# Nanobody substitutions against a MaoC-like protein

The target was a MaoC-like protein from Bacillota.

Target sequence: MNHYTFEDLYVGMKESFMVEITEDMQRSFTNMSGDVNPMHLDRNECLAEGYKDCLVYGMCTASFYSTLVGVYLPGEKCLFHRCEVEWPAPVYIGDTLTVTGTVKEVDSQFRRIVIKAEMRNQDKVKVSRAKLTVGVRE

Starting nanobody, numbered sequentially: QVQLVESGGGLVQPGGSLRLSCVDSRSDVSIFRANWYRQAPGKERELVAALYGSGKEEYADSVKGRFTISRDNAKNTVYLQMRDLKPEDTAVYYCNLARIIIGPDGPWGQGTQVTVSS

Every structure and binding outcome described here was computed rather than measured.

## Trial 1: F32H

F32H replaced a CDR1 phenylalanine that lay against target strand residues S16, F17, M18 and T98. The substitution was predicted to weaken binding greatly relative to the starting design. The variant could not be placed reliably, perhaps because the smaller, more polar histidine suited this partly hydrophobic patch poorly.

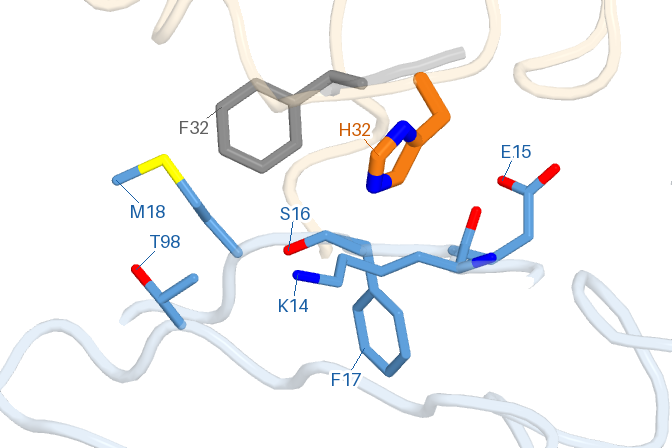
F32H is shown near target S16, F17, M18 and T98, with the old side chain gray, the new one orange and target residues blue. Throughout, dashed lines are the polar contacts of just the one model drawn; the discussion ignores those that don't recur across predictions.

## Trial 2: I31T

The neighboring CDR1 residue, I31, rested against target S16. I31T was predicted to bind more tightly and became the running best. Threonine hydrogen-bonded to S16, and their backbones also paired. It probably helped by keeping isoleucine's branched shape while offering a hydroxyl to a polar neighbor.

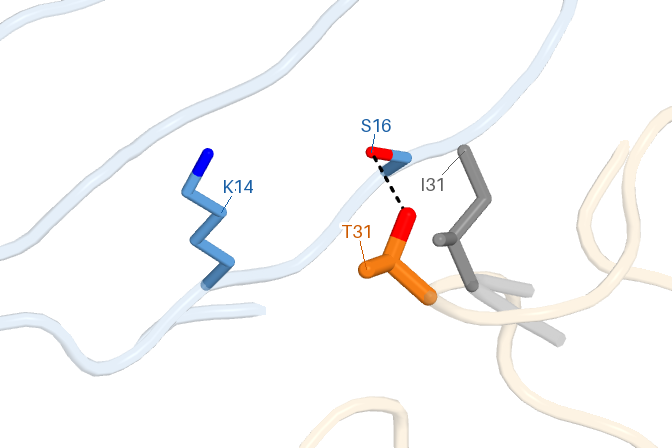
I31T is shown with target K14 and S16.

## Trial 3: Y52R

In CDR2, Y52 lay against target N2 and Y4 and hydrogen-bonded to the backbone of H3, all in the N-terminal loop. With Y52R, computed binding went down sharply. No dependable binding mode emerged, suggesting that a flexible, charged chain could not replace the phenolic ring.

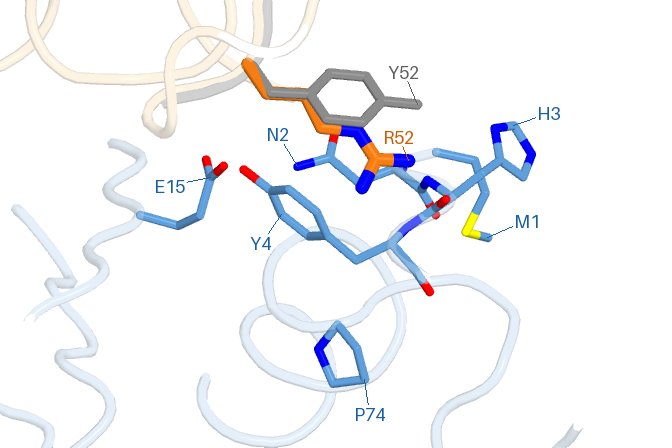
Y52R is laid onto the earlier design's pose beside target M1, N2, H3 and Y4.

## Trial 4: F32W/E58V

This trial enlarged the binder's F32, over target S16, F17, M18 and T98, and replaced CDR2 residue E58, which hydrogen-bonded to target H3 in the starting design. The pair ranked far lower than the running best, and its placement was uncertain. Tryptophan may have crowded the patch, but valine also removed a polar group, and the effects could not be separated.

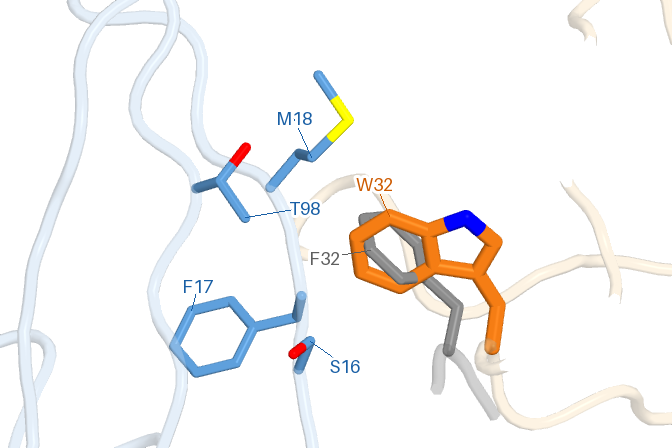
F32W is shown with target S16, F17, M18 and T98.

## Trial 5: R99N/I102L

In CDR3, R99 touched target M18, and I102 touched the target's helical M25. R99N/I102L was predicted to be advantageous, and both substitutions joined I31T in the running best. N99 only grazed target M18, V19 and Y72, while L102 kept the M25 contact. Leucine may have fitted the methionine better, or losing the long arginine may have eased the loop's fit. The contacts gave no clear explanation, and neither substitution was tested alone.

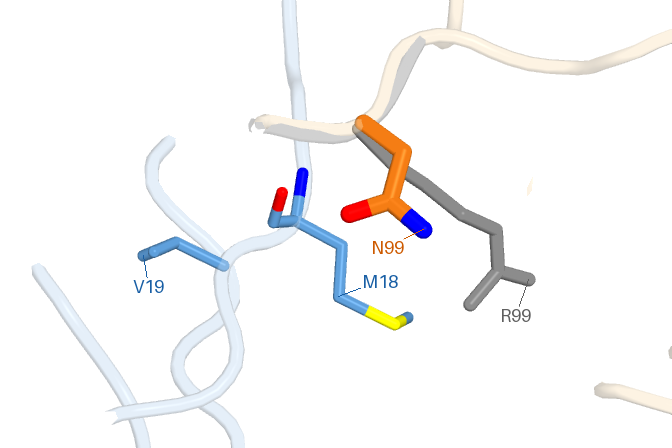
R99N is shown with target M18 and V19.

## Trial 6: G53K

The backbone of CDR2 residue G53 hydrogen-bonded to target E15. G53K was predicted to be severely damaging. The model found no convincing arrangement for the complex. Although lysine could in principle pair with glutamate, this close approach may have left little room for a long side chain.

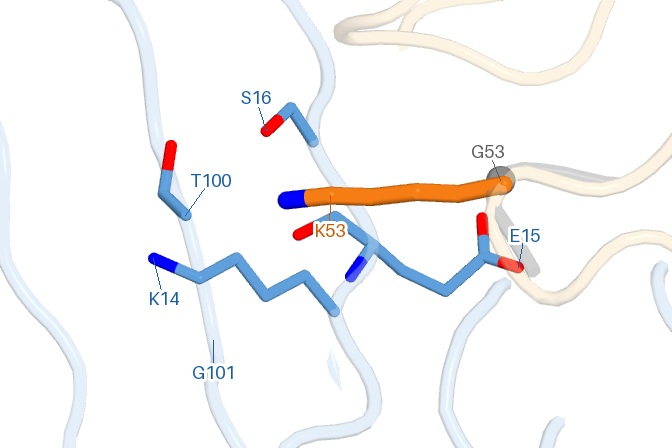
G53K is laid onto the earlier design's pose near target K14, E15 and S16.

## Trial 7: A98V/L102Y

In CDR3, A98 touched target F17 and Y72 and paired backbones with M18, while L102 met target M25. A98V/L102Y ranked lower than the running best. V98 retained only the Y72 contact and Y102 had no consistent partner, although the binder's I101 gained contact with target E20. The added bulk may have shifted CDR3 off the strand, with either substitution potentially responsible.

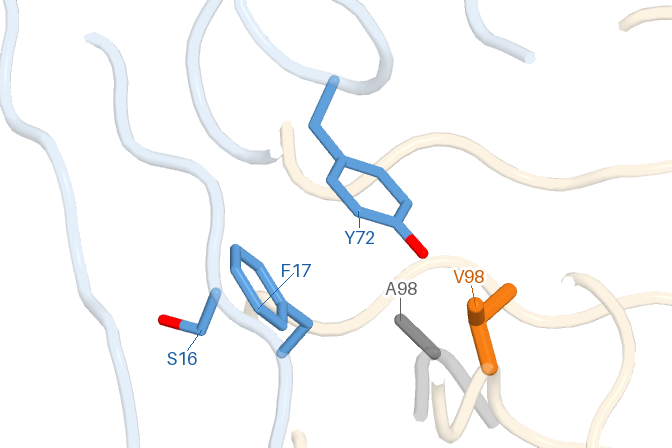
A98V is shown with target S16, F17 and Y72.

## Trial 8: R33Y

CDR1 residue R33 hydrogen-bonded to target N2 and the M1 backbone, and leaned against Y72. R33Y was predicted to bind far more weakly. The variant had no trustworthy pose. Tyrosine probably lacked the reach and multiple hydrogen-bond donors that let arginine bridge the target's N-terminus and helix.

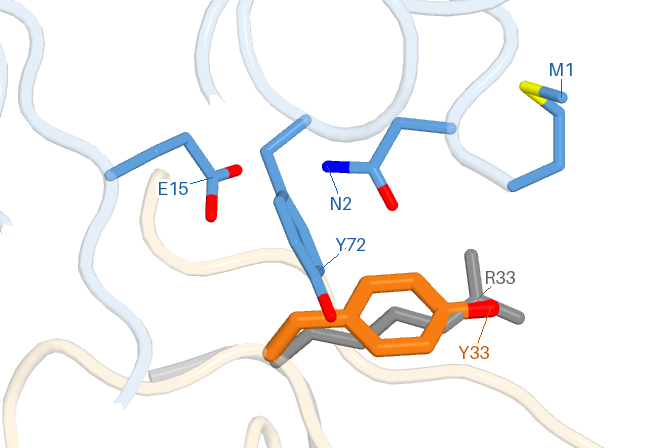
R33Y is shown with target M1, N2, E15 and Y72.

## Trial 9: Y52F/S54K

This CDR2 pair removed the hydroxyl from Y52, which met target N2, H3 and Y4, and replaced S54. That serine touched target Y4 and M13, hydrogen-bonded to Y4, and made backbone hydrogen bonds to Y4 and E15. Computed binding fell steeply, and the docking became unreliable. Either the lost hydroxyls or lysine's length could have disrupted this closely fitted loop.

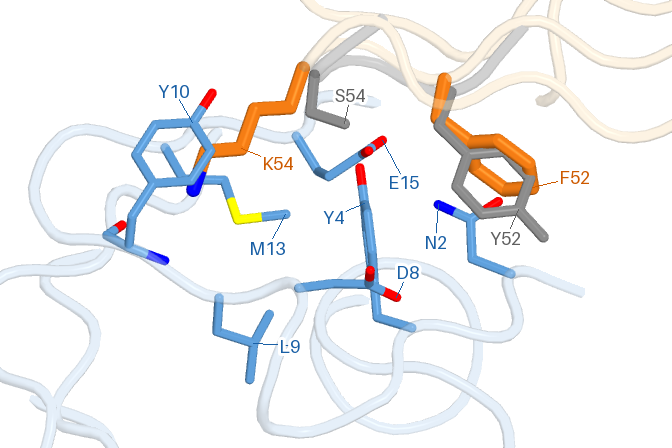
Y52F/S54K is laid onto the earlier design's pose near target N2, Y4, D8, M13 and E15.

## Trial 10: Y52E

Y52E put an acid in place of the binder's ring against target N2, Y4 and the H3 backbone. It ranked far below the running best. Glutamate nevertheless kept the same partners and the hydrogen bond, so the contacts did not explain the loss. Replacing a broad, neutral ring with a charge may have been costly, especially near target E15.

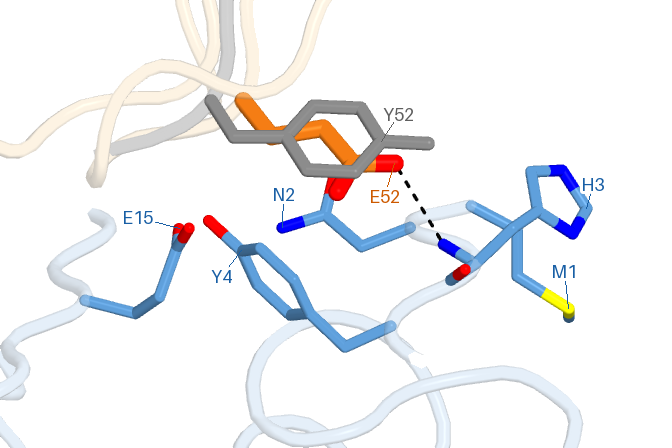
Y52E is shown with target N2, H3, Y4 and E15.

## Trial 11: F32Y/E58S

This trial added a hydroxyl to the binder's F32, over target S16, F17, M18 and T98, and shortened E58, which by then only brushed target M1 and H3. The combination was predicted to weaken binding drastically and left the pose unresolved. Given E58's marginal contact and the result for F32H alone, position 32 was the likelier cause, though this was not isolated.

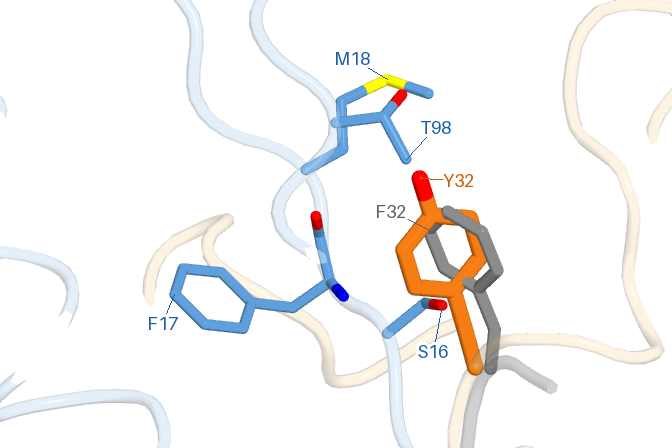
F32Y is laid onto the earlier design's pose beside target S16, F17, M18 and T98.

## Trial 12: Y52R

Y52R was applied to the running best, now carrying R99N/I102L, in which Y52 still met target N2, H3 and Y4. It was predicted to be highly damaging. Once more no credible pose emerged, so the altered CDR3 apparently could not compensate for losing the tyrosine.

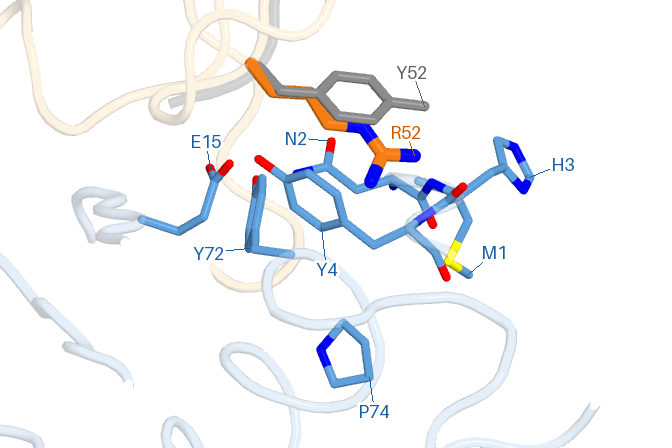
Y52R is laid onto the earlier design's pose near target N2, H3, Y4 and Y72.

## Trial 13: T31W

The binder's T31 touched target K14 and held S16 through side-chain and backbone hydrogen bonds. With T31W, computed binding went down. Tryptophan lay against target K14 and E15, but the S16 bonds disappeared, as did the backbone bond from binder S54 to target E15. The extra surface seemed a poor exchange for those polar contacts.

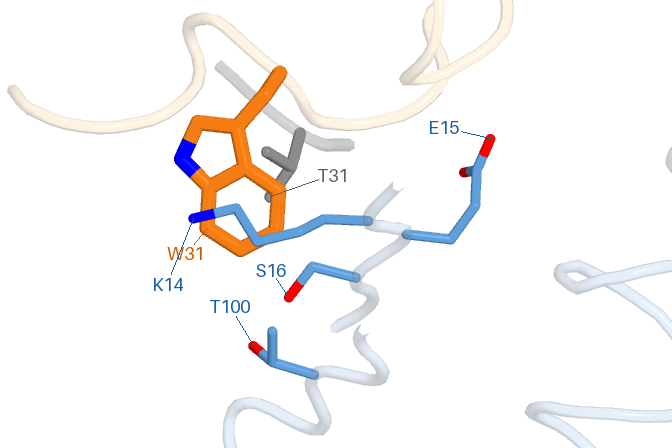
T31W is shown with target K14, E15 and S16.

## Trial 14: R26K/A98V

CDR1 residue R26 touched target M18, while the binder's A98 paired with that residue's backbone and touched F17 and Y72. R26K/A98V was predicted to bind more weakly. K26 made no lasting contact, and V98 exchanged alanine's contacts for a backbone hydrogen bond to target Y72. The binder's I100 also lost its backbone pairing with M18. Both A98V trials thus disturbed the strand pairing, implicating valine's bulk, although it was never tested alone.

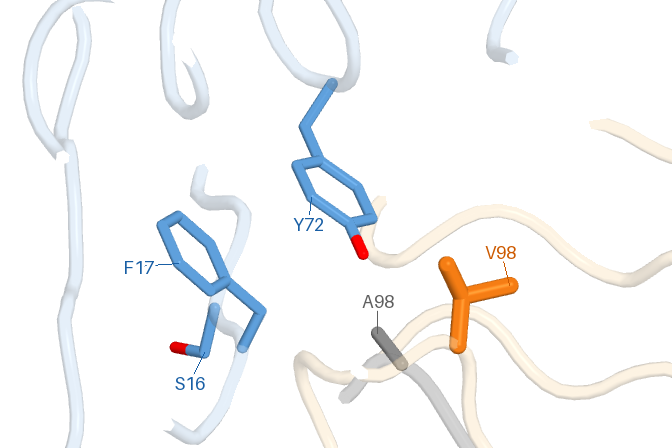
A98V is shown with target S16, F17 and Y72.

## Trial 15: G53R

G53R added a long side chain where the binder's glycine made a backbone hydrogen bond to target E15. It ranked much lower than the running best. Arginine kept that bond, touched target K14 and E15 and hydrogen-bonded to S16, but brought its positive charge close to K14. Binder E58 gained a hydrogen bond to target H3, while CDR1 lost the R26 contact with M18, the T31 contact with K14 and T31's backbone pairing with S16. As with lysine, crowding and charge repulsion were plausible causes.

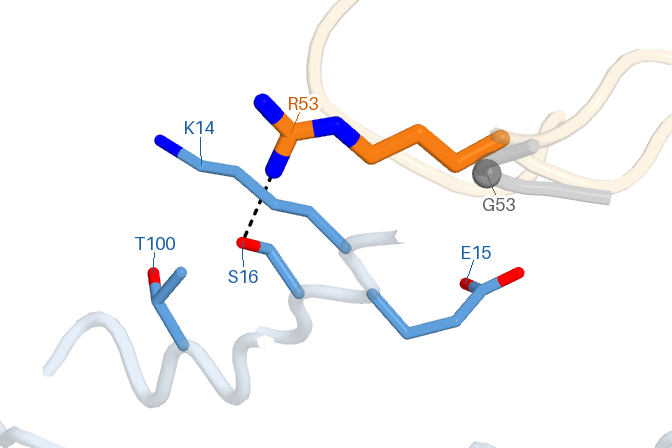
G53R is shown with target K14, E15 and S16.

## Trial 16: T31I/Y52R

This trial restored isoleucine at binder position 31, where threonine engaged target K14 and S16, and replaced Y52 against target N2, H3 and Y4. The pair was predicted to weaken binding greatly, and the variant could not be positioned with confidence. Y52R alone had done as much, so the reversion's share was unclear.

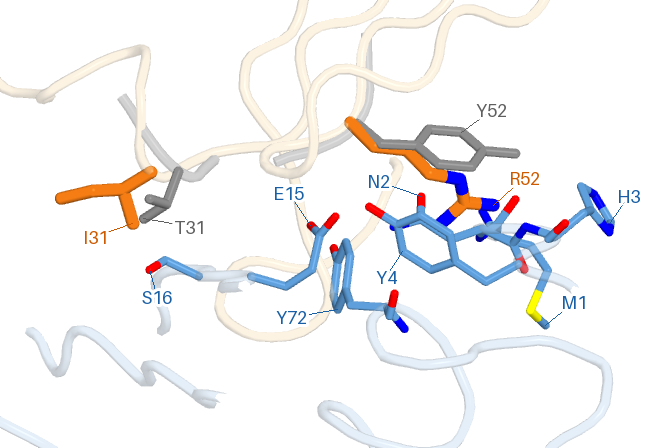
T31I/Y52R is laid onto the earlier design's pose near target N2, H3, Y4 and S16.

## The final design: I31T/R99N/I102L

The best design overall came from trial 5. It ranked far higher than the starting nanobody, and its interface was predicted with confidence.

Final sequence: QVQLVESGGGLVQPGGSLRLSCVDSRSDVSTFRANWYRQAPGKERELVAALYGSGKEEYADSVKGRFTISRDNAKNTVYLQMRDLKPEDTAVYYCNLANIILGPDGPWGQGTQVTVSS

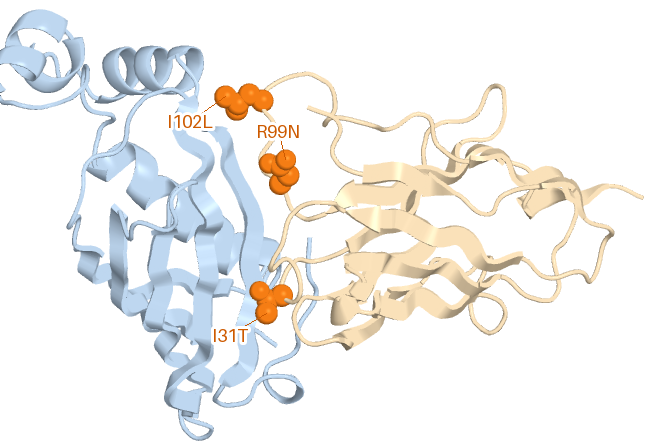
The final complex is shown with the target pale blue, the binder pale orange and side chains that differ from the start as orange spheres.

## What this target wants from a binder

Along the target's K14 to V19 strand, the predictions favored backbone pairing supported by closely fitting side chains. Binder position 31 did best with a small hydroxyl-bearing residue beside target S16, and position 32 with phenylalanine over F17 and M18. In CDR3, A98 and I100 paired with the M18 backbone, with I100 also covering target F17, V19, F64 and T67. N99 and L102 were favored as a pair, with the aliphatic leucine against target M25.

At the target's N-terminal loop, the predictions favored keeping the binder's R33 for hydrogen bonding and Y52 for its neutral phenolic ring. The small G53 and S54 allowed a close approach to target E15 and Y4. Binder K56 formed a salt bridge with target D8, though it was never varied.

The predictions argued against tryptophan at binder position 31, histidine at 32, tyrosine at 33, charged residues at 52 and long basic side chains at 53. Larger residues at 32, 54, 98 and 102 were also disfavored, but only in paired substitutions.